User: The target is FAD assembly factor SdhE from a Betaproteobacteria bacterium.

Target sequence: MVTHTELNRMRWRCRRGMLENDLILTRFLDLRGEGITDQEVVALDRLLGLSDNELWDLLAGRQEPVDVAVKPLLDALRAI

Starting antibody Fv, numbered sequentially along each chain: VH: EVQLVESGGGLVQPGGSLRLSCAASEFNFSNHQMSWVRQAPGKGLEWVSVIGVGGQPDYADSVKGRFTISRDNSKNTLYLQMNSLRAEDTGVYYCARHEGQTIDYWGQGTLVTVSS VL: DIQMTQSPSSLSASVGDRVTITCQASQDIDNKLNWYQQKPGKAPKLLIFDATKLQTGVPSRFSASGSGTDFTFTISSLQPEDIATYYCHQSFDPPLTFGQGTRLEIK

This is the structural model for those sequences.
Amino acid sequence: MVTHTELNRMRWRCRRGMLENDLILTRFLDLRGEGITDQEVVALDRLLGLSDNELWDLLAGRQEPVDVAVKPLLDALRAI
Amino acid sequence: EVQLVESGGGLVQPGGSLRLSCAASEFNFSNHQMSWVRQAPGKGLEWVSVIGVGGQPDYADSVKGRFTISRDNSKNTLYLQMNSLRAEDTGVYYCARHEGQTIDYWGQGTLVTVSS
Amino acid sequence: DIQMTQSPSSLSASVGDRVTITCQASQDIDNKLNWYQQKPGKAPKLLIFDATKLQTGVPSRFSASGSGTDFTFTISSLQPEDIATYYCHQSFDPPLTFGQGTRLEIK
């Protein structure tokens, strides 16, 4: 489970400078709040390992993830 | 090349207010997080505040509740509203651009003096 | 809050010397450590980001290493124009704190 402090650190990690990505990620964290699941946290960590362009290609539906474990989070992000 | 030009500094009495502006040009302002960083005379750098591309702010504890960071993307301008000023707020205030989370460019600074 | 302890606070060296400055974080900050140069009367300038990466246009005599809590900044052959105060800065988590600075002078 994430604490309030852990959520705030995730918010900082998601502020990367590409407007489209940053807004989608921020909106997702706002909607989930401290209710973000452990599976979502692990998936988010994997997505944050990508470059901004790679992440945008996934969010925009231009590519599909190689790692199927991130797909549920990616689907939620695409719906925002 | 990136340009950041601060203005609005001056002499003010304790308890007073000032509003700093930073005019940004030669880059896409709306795609960058922005910070204010200050430096007291003869002292080191102190981070004051950052604002995200979506407008979410963070503040140093020393200024929280007294300072407000904001941005107007239509004017390519960053602001710092400083209220309840104290002598320890005296210093040069730099506008700073982030590339992602890293500060990569700085303005020339504007001097704020808080003195009786 | 993450405290950044920089060492030494000042040093004096000769042109051509190898200069080393260290920075220690009060907690693990991965590689989110940056180095800045500030010449007298001027704004800071980014030299190194993400602990080891040289910013575009920065001379190759500047380098850095480290991760976690212990970071090192090196000038391989000191030049007269390197007189400045050097700061480390963590971008891992707000508040985004600076080290106290190292004033570098030429003998």

Advisor: Every structure and outcome here reflects a model's prediction, not a laboratory measurement.

User: The first mutant has V to E at position 53 of the heavy chain (HC), in CDR-H2. The valine rests against the target's L19 and D22. What does this do to complex formation?

Advisor: Complex formation is predicted to be disfavoured. HC E53 forms a salt bridge with target R15, but the pose shifts, and HC Q33 and HC Q56 lose their hydrogen bonds to that arginine. A carboxylate probably suits the surface by L19 and acidic D22 poorly. The starting sequence remains the working design.

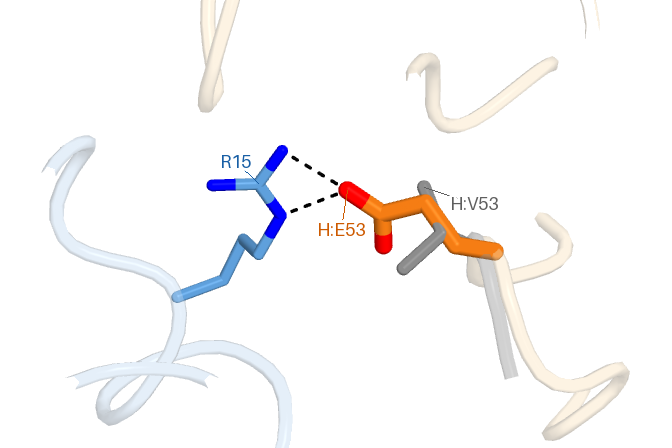
HC V to E at position 53 near target R15, with the old binder laid onto the new pose (old side chain gray, new orange, target blue). In every panel, a dashed line is a polar contact in that particular model; some don't hold up in repeat predictions, and the text doesn't count them.

User: Take HC G to Y at position 52 with HC Q to Y at position 101, in CDR-H3. The glycine grazes target R15, while the glutamine lies against target W12 and hydrogen-bonds to its backbone. Is association weaker or stronger?

Advisor: Much weaker, by prediction, and no reliable pose emerges. The rings may be too bulky, but either replacement could be responsible.

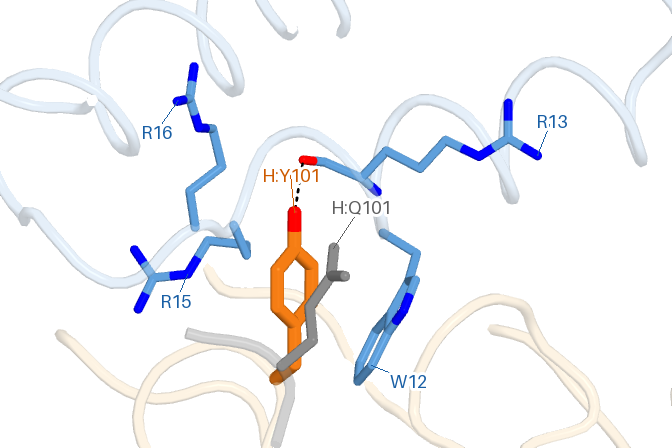
HC Q to Y at position 101, with target W12, R13, R15 and R16.

User: How is binding affected by HC G to W at position 52 plus HC V to T at position 53? The old residues skim target R15 and contact L19 and D22, respectively.

Advisor: Negatively, in the model. HC W52 reaches target R15 and T26, while HC T53 has no lasting contact. The pose moves, breaking HC D58's salt bridge with R15, perhaps to make room for the large ring.

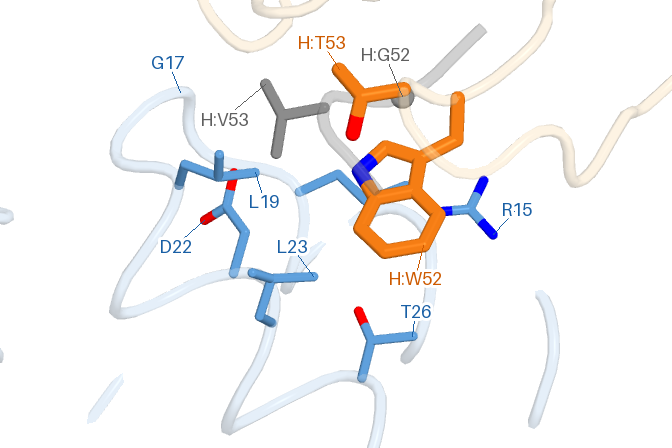
HC G to W at position 52 and V to T at position 53, with target R15, L19, D22 and T26.

User: HC V50 sits against target W12. Should I worry about V to L at position 50?

Advisor: Yes, binding is predicted to worsen. The leucine still touches W12, but F92 of the light chain (LC) loses its backbone hydrogen bond to it. The longer side chain may nudge the tryptophan out of place.

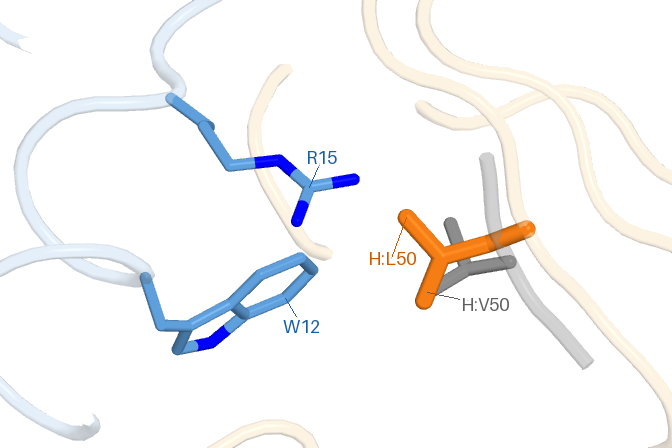
HC V to L at position 50, with target W12 and R15.

User: Does HC V to I at position 53 with HC G to R at position 100 raise, lower or preserve binding? The valine touches target L19 and D22, and the CDR-H3 glycine hardly reaches R16.

Advisor: It lowers predicted binding. HC I53 keeps the valine's partners. HC R100 forms a salt bridge with target D52 but lies against the similarly charged R16. Repulsion is possible, though the contacts don't settle the cause. The working design is still the starting one.

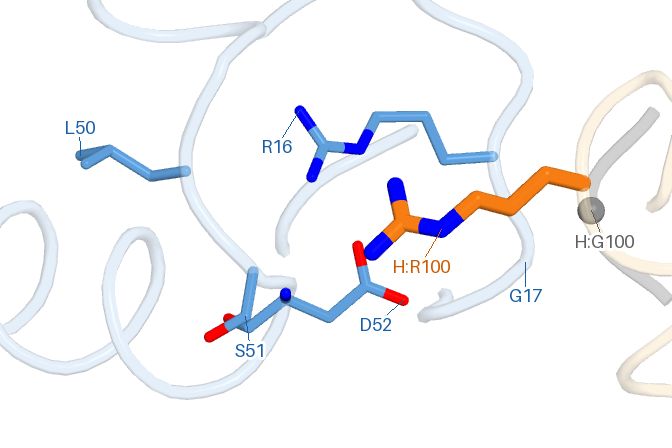
HC G to R at position 100, with target R16, G17, L50, S51 and D52.

User: Now pair HC G to R at position 100 with LC F to Y at position 92, in CDR-L3. The glycine brushes target R16; the phenylalanine leans on R9, and its backbone hydrogen-bonds to W12. What happens to complex formation?

Advisor: It is predicted to be favoured, and this becomes the working design. HC R100 again sits by target R16 and pairs with D52. LC Y92 keeps the old contacts and adds a backbone hydrogen bond to R9, while HC Q101 gains one to the backbone of R13. The extra polar contacts may help, but neither replacement is tested alone.

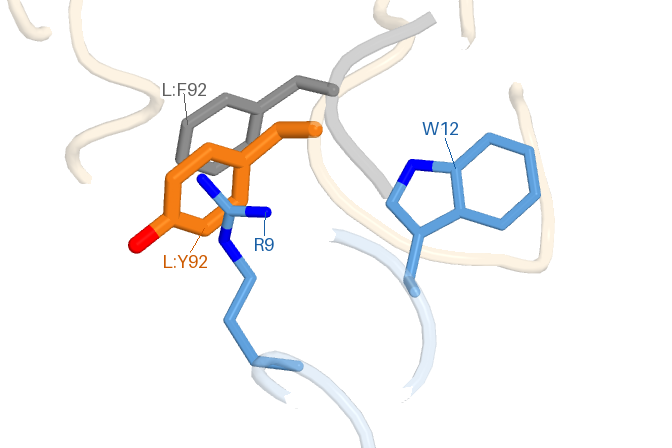
LC F to Y at position 92, with target R9 and W12.

User: HC G54 only just meets target L19 and L23. Does G to I at position 54 weaken or strengthen association?

Advisor: It strengthens the predicted association and joins the working design. The isoleucine settles against L23 and T26 on a target helix, and HC Q56 now rests on R15. It probably covers nonpolar surface that glycine leaves exposed.

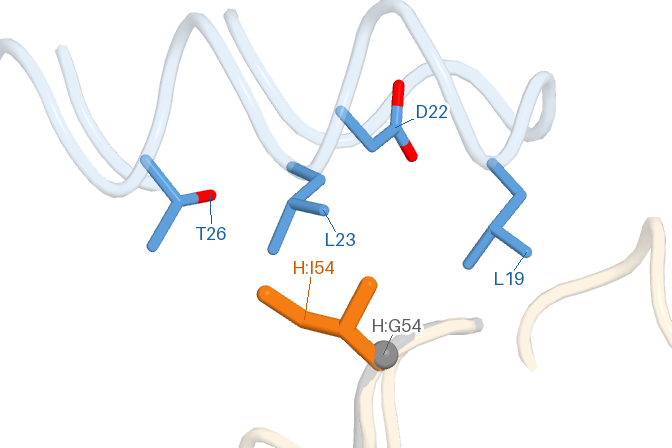
HC G to I at position 54, with target L19, D22, L23 and T26.

User: LC S91 hydrogen-bonds to target W12 through its backbone. How does S to A at position 91 affect binding?

Advisor: It doesn't really, according to the prediction. The bond persists, as it needs no serine hydroxyl. LC Y92 loses a side-chain hydrogen bond to target R9 at little apparent cost. The working design keeps serine.

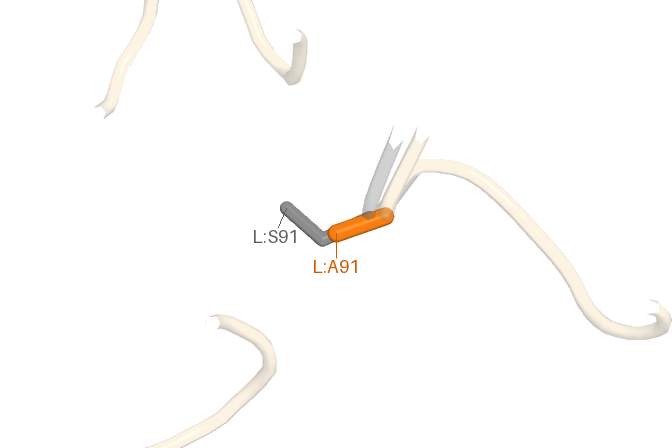
LC S to A at position 91, with no target residue near enough to draw.

User: Could HC Q to S at position 56 with LC D to L at position 93 wreck binding? The glutamine lies along target R15 and hydrogen-bonds to it through its backbone; the aspartate touches R9.

Advisor: No, predicted binding stays about the same. HC S56 keeps the backbone bond but loses the packing, and LC L93 touches target N8 and R9. Small losses and gains may cancel. Neither replacement is kept.

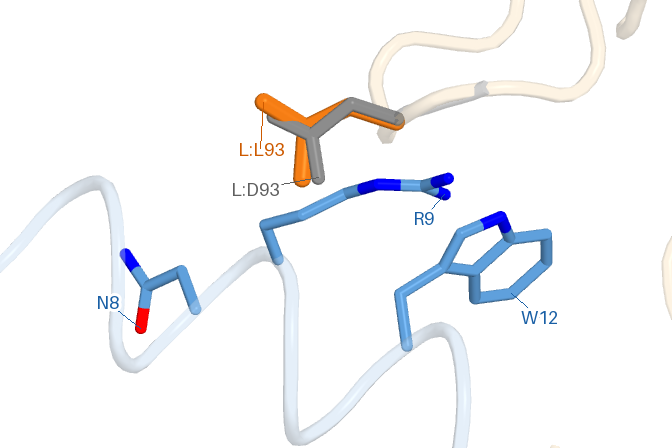
LC D to L at position 93, with target N8, R9 and W12.

User: Consider HC Q to L at position 101 with LC Y to R at position 92. The glutamine contacts target W12 and hydrogen-bonds to the backbone of W12 and R15. The tyrosine lies on R9 and bonds to R9 and W12. Is binding raised, lowered or preserved?

Advisor: Sharply lowered, in the prediction. HC L101 still touches W12, but its side chain cannot hydrogen-bond. LC R92 leaves R9 for the like-charged target R13, and HC D58 loses its salt bridge to R15. Lost polar bonds and repulsion could both contribute.

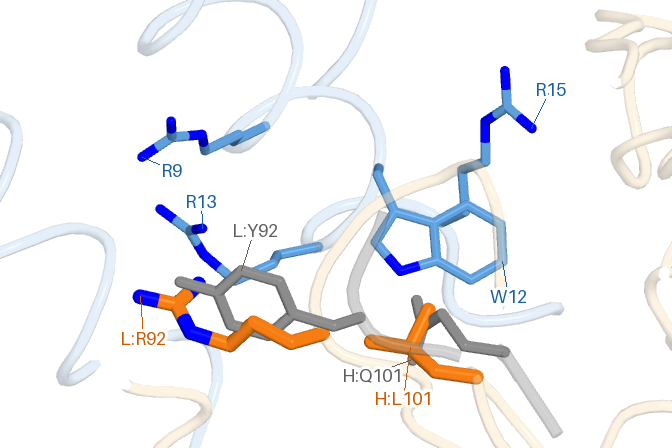
HC Q to L at position 101 and LC Y to R at position 92, with target R9, W12, R13 and R15.

User: What do HC I to G at position 51 and HC I to A at position 54 do to complex formation? The first isoleucine grazes target R15, and the second covers L23 and T26.

Advisor: It is predicted to be strongly disfavoured. HC A54 touches target D22 and L23 but no longer T26. HC G51 still hardly meets the target, so any harm there may come from loosening CDR-H2. Their effects can't be separated.

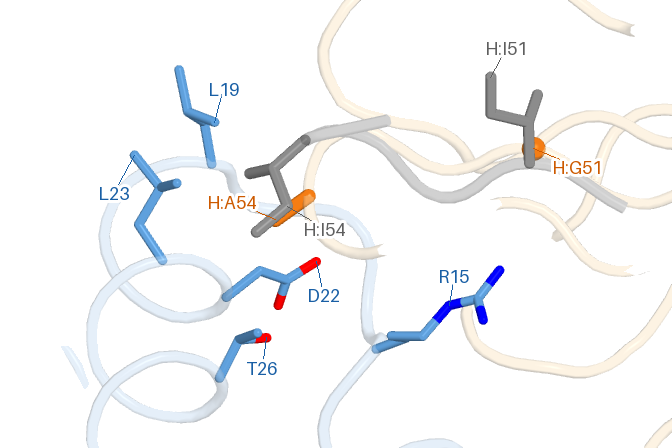
HC I to A at position 54 and I to G at position 51, with target R15, L19, D22, L23 and T26.

User: Does HC I to Q at position 51 with LC Y to W at position 92 weaken or strengthen association? The isoleucine skims target R15; the tyrosine rests on R9 and hydrogen-bonds to R9 and W12.

Advisor: It greatly weakens the modelled association. LC W92 lies against R9 and R13 without the tyrosine's hydrogen bonds. HC Q51 makes no stable contact, and neighbouring CDR-H2 residues lose their hold on target L19, T26 and R15. Both loops may be disturbed.

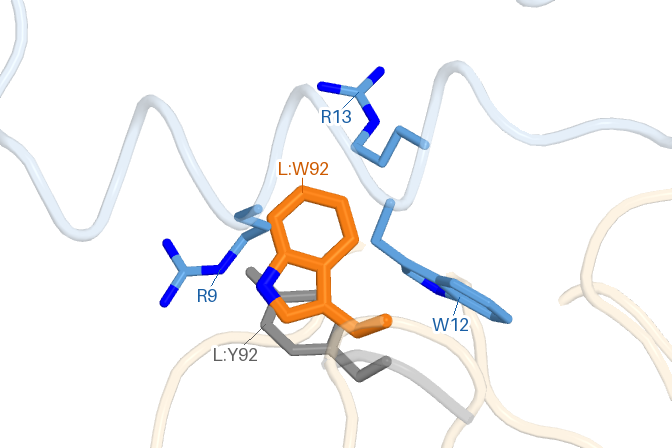
LC Y to W at position 92, with target R9, W12 and R13.

User: How is binding affected by HC V to I at position 53 with LC D to E at position 30, in CDR-L1? The valine now touches target G17, L19 and D22, and the aspartate has no consistent partner.

Advisor: Positively, the model predicts, so both enter the working design. LC E30 forms a salt bridge with target R9, plausibly thanks to its extra reach. HC I53 contacts G17, M18 and D22. That isoleucine also appears in an earlier, poorer mutant, so its own contribution is uncertain.

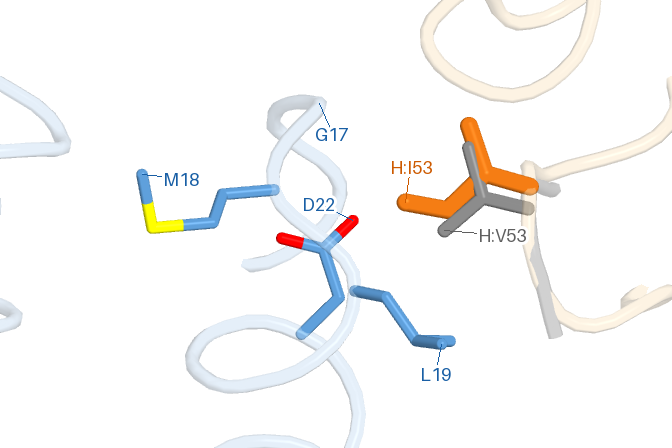
HC V to I at position 53, with target G17, M18, L19 and D22.

User: Should I be worried about LC Y to W at position 92 with LC L to R at position 96? The tyrosine engages target R9 and W12, and the leucine sits against W12.

Advisor: Yes, binding is predicted to be far worse, with no dependable pose. Arginine may fit badly in the nonpolar surroundings of W12, though tryptophan at LC position 92 could share the blame.

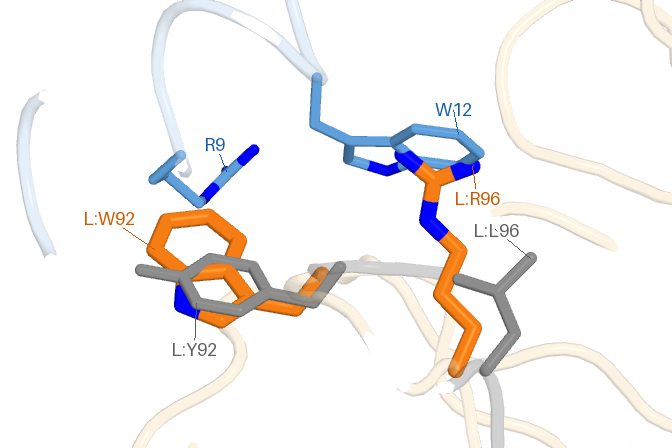
LC Y to W at position 92 and L to R at position 96 near target R9 and W12, laid onto the earlier design's pose.

User: Does LC L to Y at position 96 alone, again replacing the leucine against target W12, raise, lower or preserve binding?

Advisor: It lowers predicted binding a great deal. The tyrosine still touches W12, but LC Y92 loses its backbone bonds to R9 and W12, and HC D58 its salt bridge to R15. The ring probably overfills the space around the tryptophan.

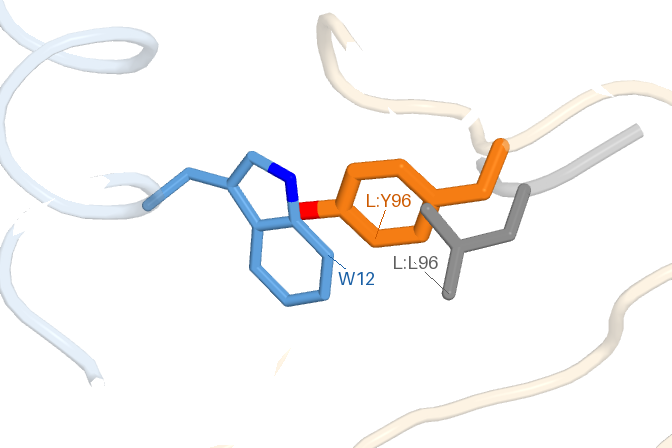
LC L to Y at position 96, with target W12.

User: Predict complex formation for HC N to H at position 31, in CDR-H1, with HC Q to H at position 56. The asparagine brushes target R16 and G17; the glutamine has its packing and backbone bond with R15.

Advisor: It is predicted to be heavily disfavoured. HC H31 grazes only G17, and HC H56 keeps the bond but loses the packing. The serine mutant loses that packing too with little effect, so the contacts don't explain this drop.

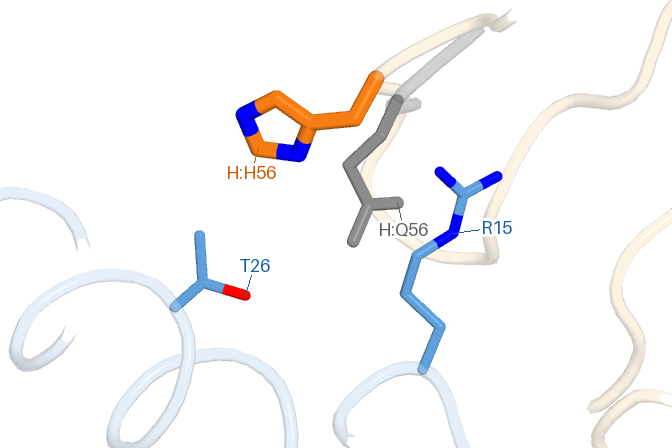
HC Q to H at position 56, with target R15 and T26.

User: Does LC S to I at position 91, where the backbone bonds to target W12, weaken or strengthen association?

Advisor: Neither, as predicted. The backbone bond survives, although HC Q33 and HC V50 stop packing against W12. As with alanine, the side chain seems to matter little. Serine stays.

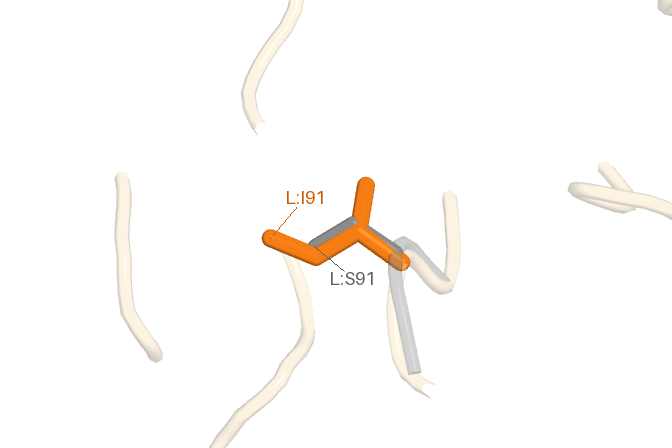
LC S to I at position 91, with no target residue within drawing range.

User: How is binding affected by HC G to D at position 52, where the glycine just reaches target R15?

Advisor: Negatively, by prediction. HC D52 forms a salt bridge with R15, but HC Q33 and HC Q56 lose their hydrogen bonds to it. Every mutant with a side chain here fares worse, suggesting that glycine leaves room R15 needs.

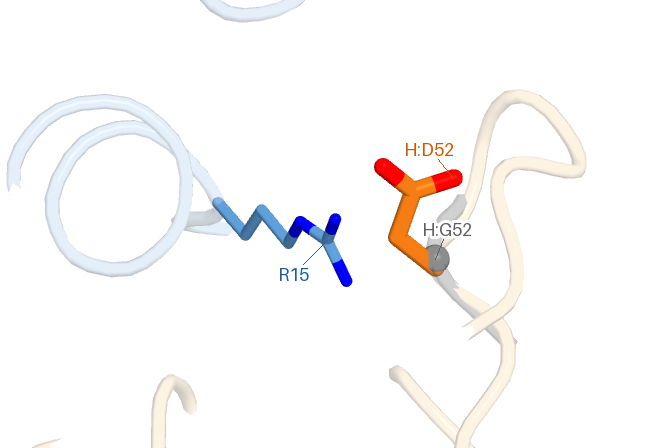
HC G to D at position 52, with target R15.

User: Which design is best overall, and what does this target want?

Advisor: The best carries HC I53, I54 and R100 with LC E30 and Y92. Its predicted binding is far better than the start's, with a confidently modelled interface.

Final sequence: VH: EVQLVESGGGLVQPGGSLRLSCAASEFNFSNHQMSWVRQAPGKGLEWVSVIGIIGQPDYADSVKGRFTISRDNSKNTLYLQMNSLRAEDTGVYYCARHERQTIDYWGQGTLVTVSS VL: DIQMTQSPSSLSASVGDRVTITCQASQDIENKLNWYQQKPGKAPKLLIFDATKLQTGVPSRFSASGSGTDFTFTISSLQPEDIATYYCHQSYDPPLTFGQGTRLEIK

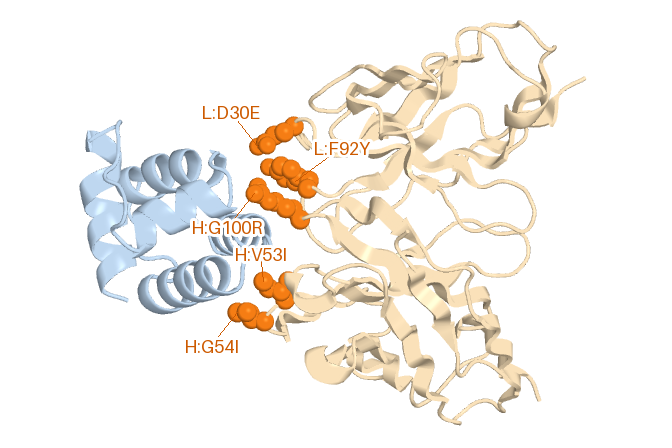
The whole final complex, with the target pale blue, the binder pale orange and side chains that differ from the start as orange spheres.

The predictions favour a binder built around target W12 and R15. W12 suits modest nonpolar neighbours, HC V50, LC P94 and LC L96, plus hydrogen bonds from HC Q101 and the backbone of LC positions 91 and 92. R15 is held by polar HC Q33, the backbone of HC Q56 and acidic HC D58.

Around that core, they favour branched nonpolar side chains at HC positions 53 and 54, most clearly isoleucine at 54 against target L23 and T26. LC Y92 and E30 at target R9, and HC R100 at target D52, are supported only in combinations. LC position 91 is tolerant.

They argue against larger side chains at HC position 50 or LC position 96, replacing HC G52, and adding acids to CDR-H2 that gain a salt bridge to R15 at the expense of its hydrogen bonds. Paired replacements also suggest keeping HC I51 and Q101, and avoiding tryptophan or arginine at LC position 92.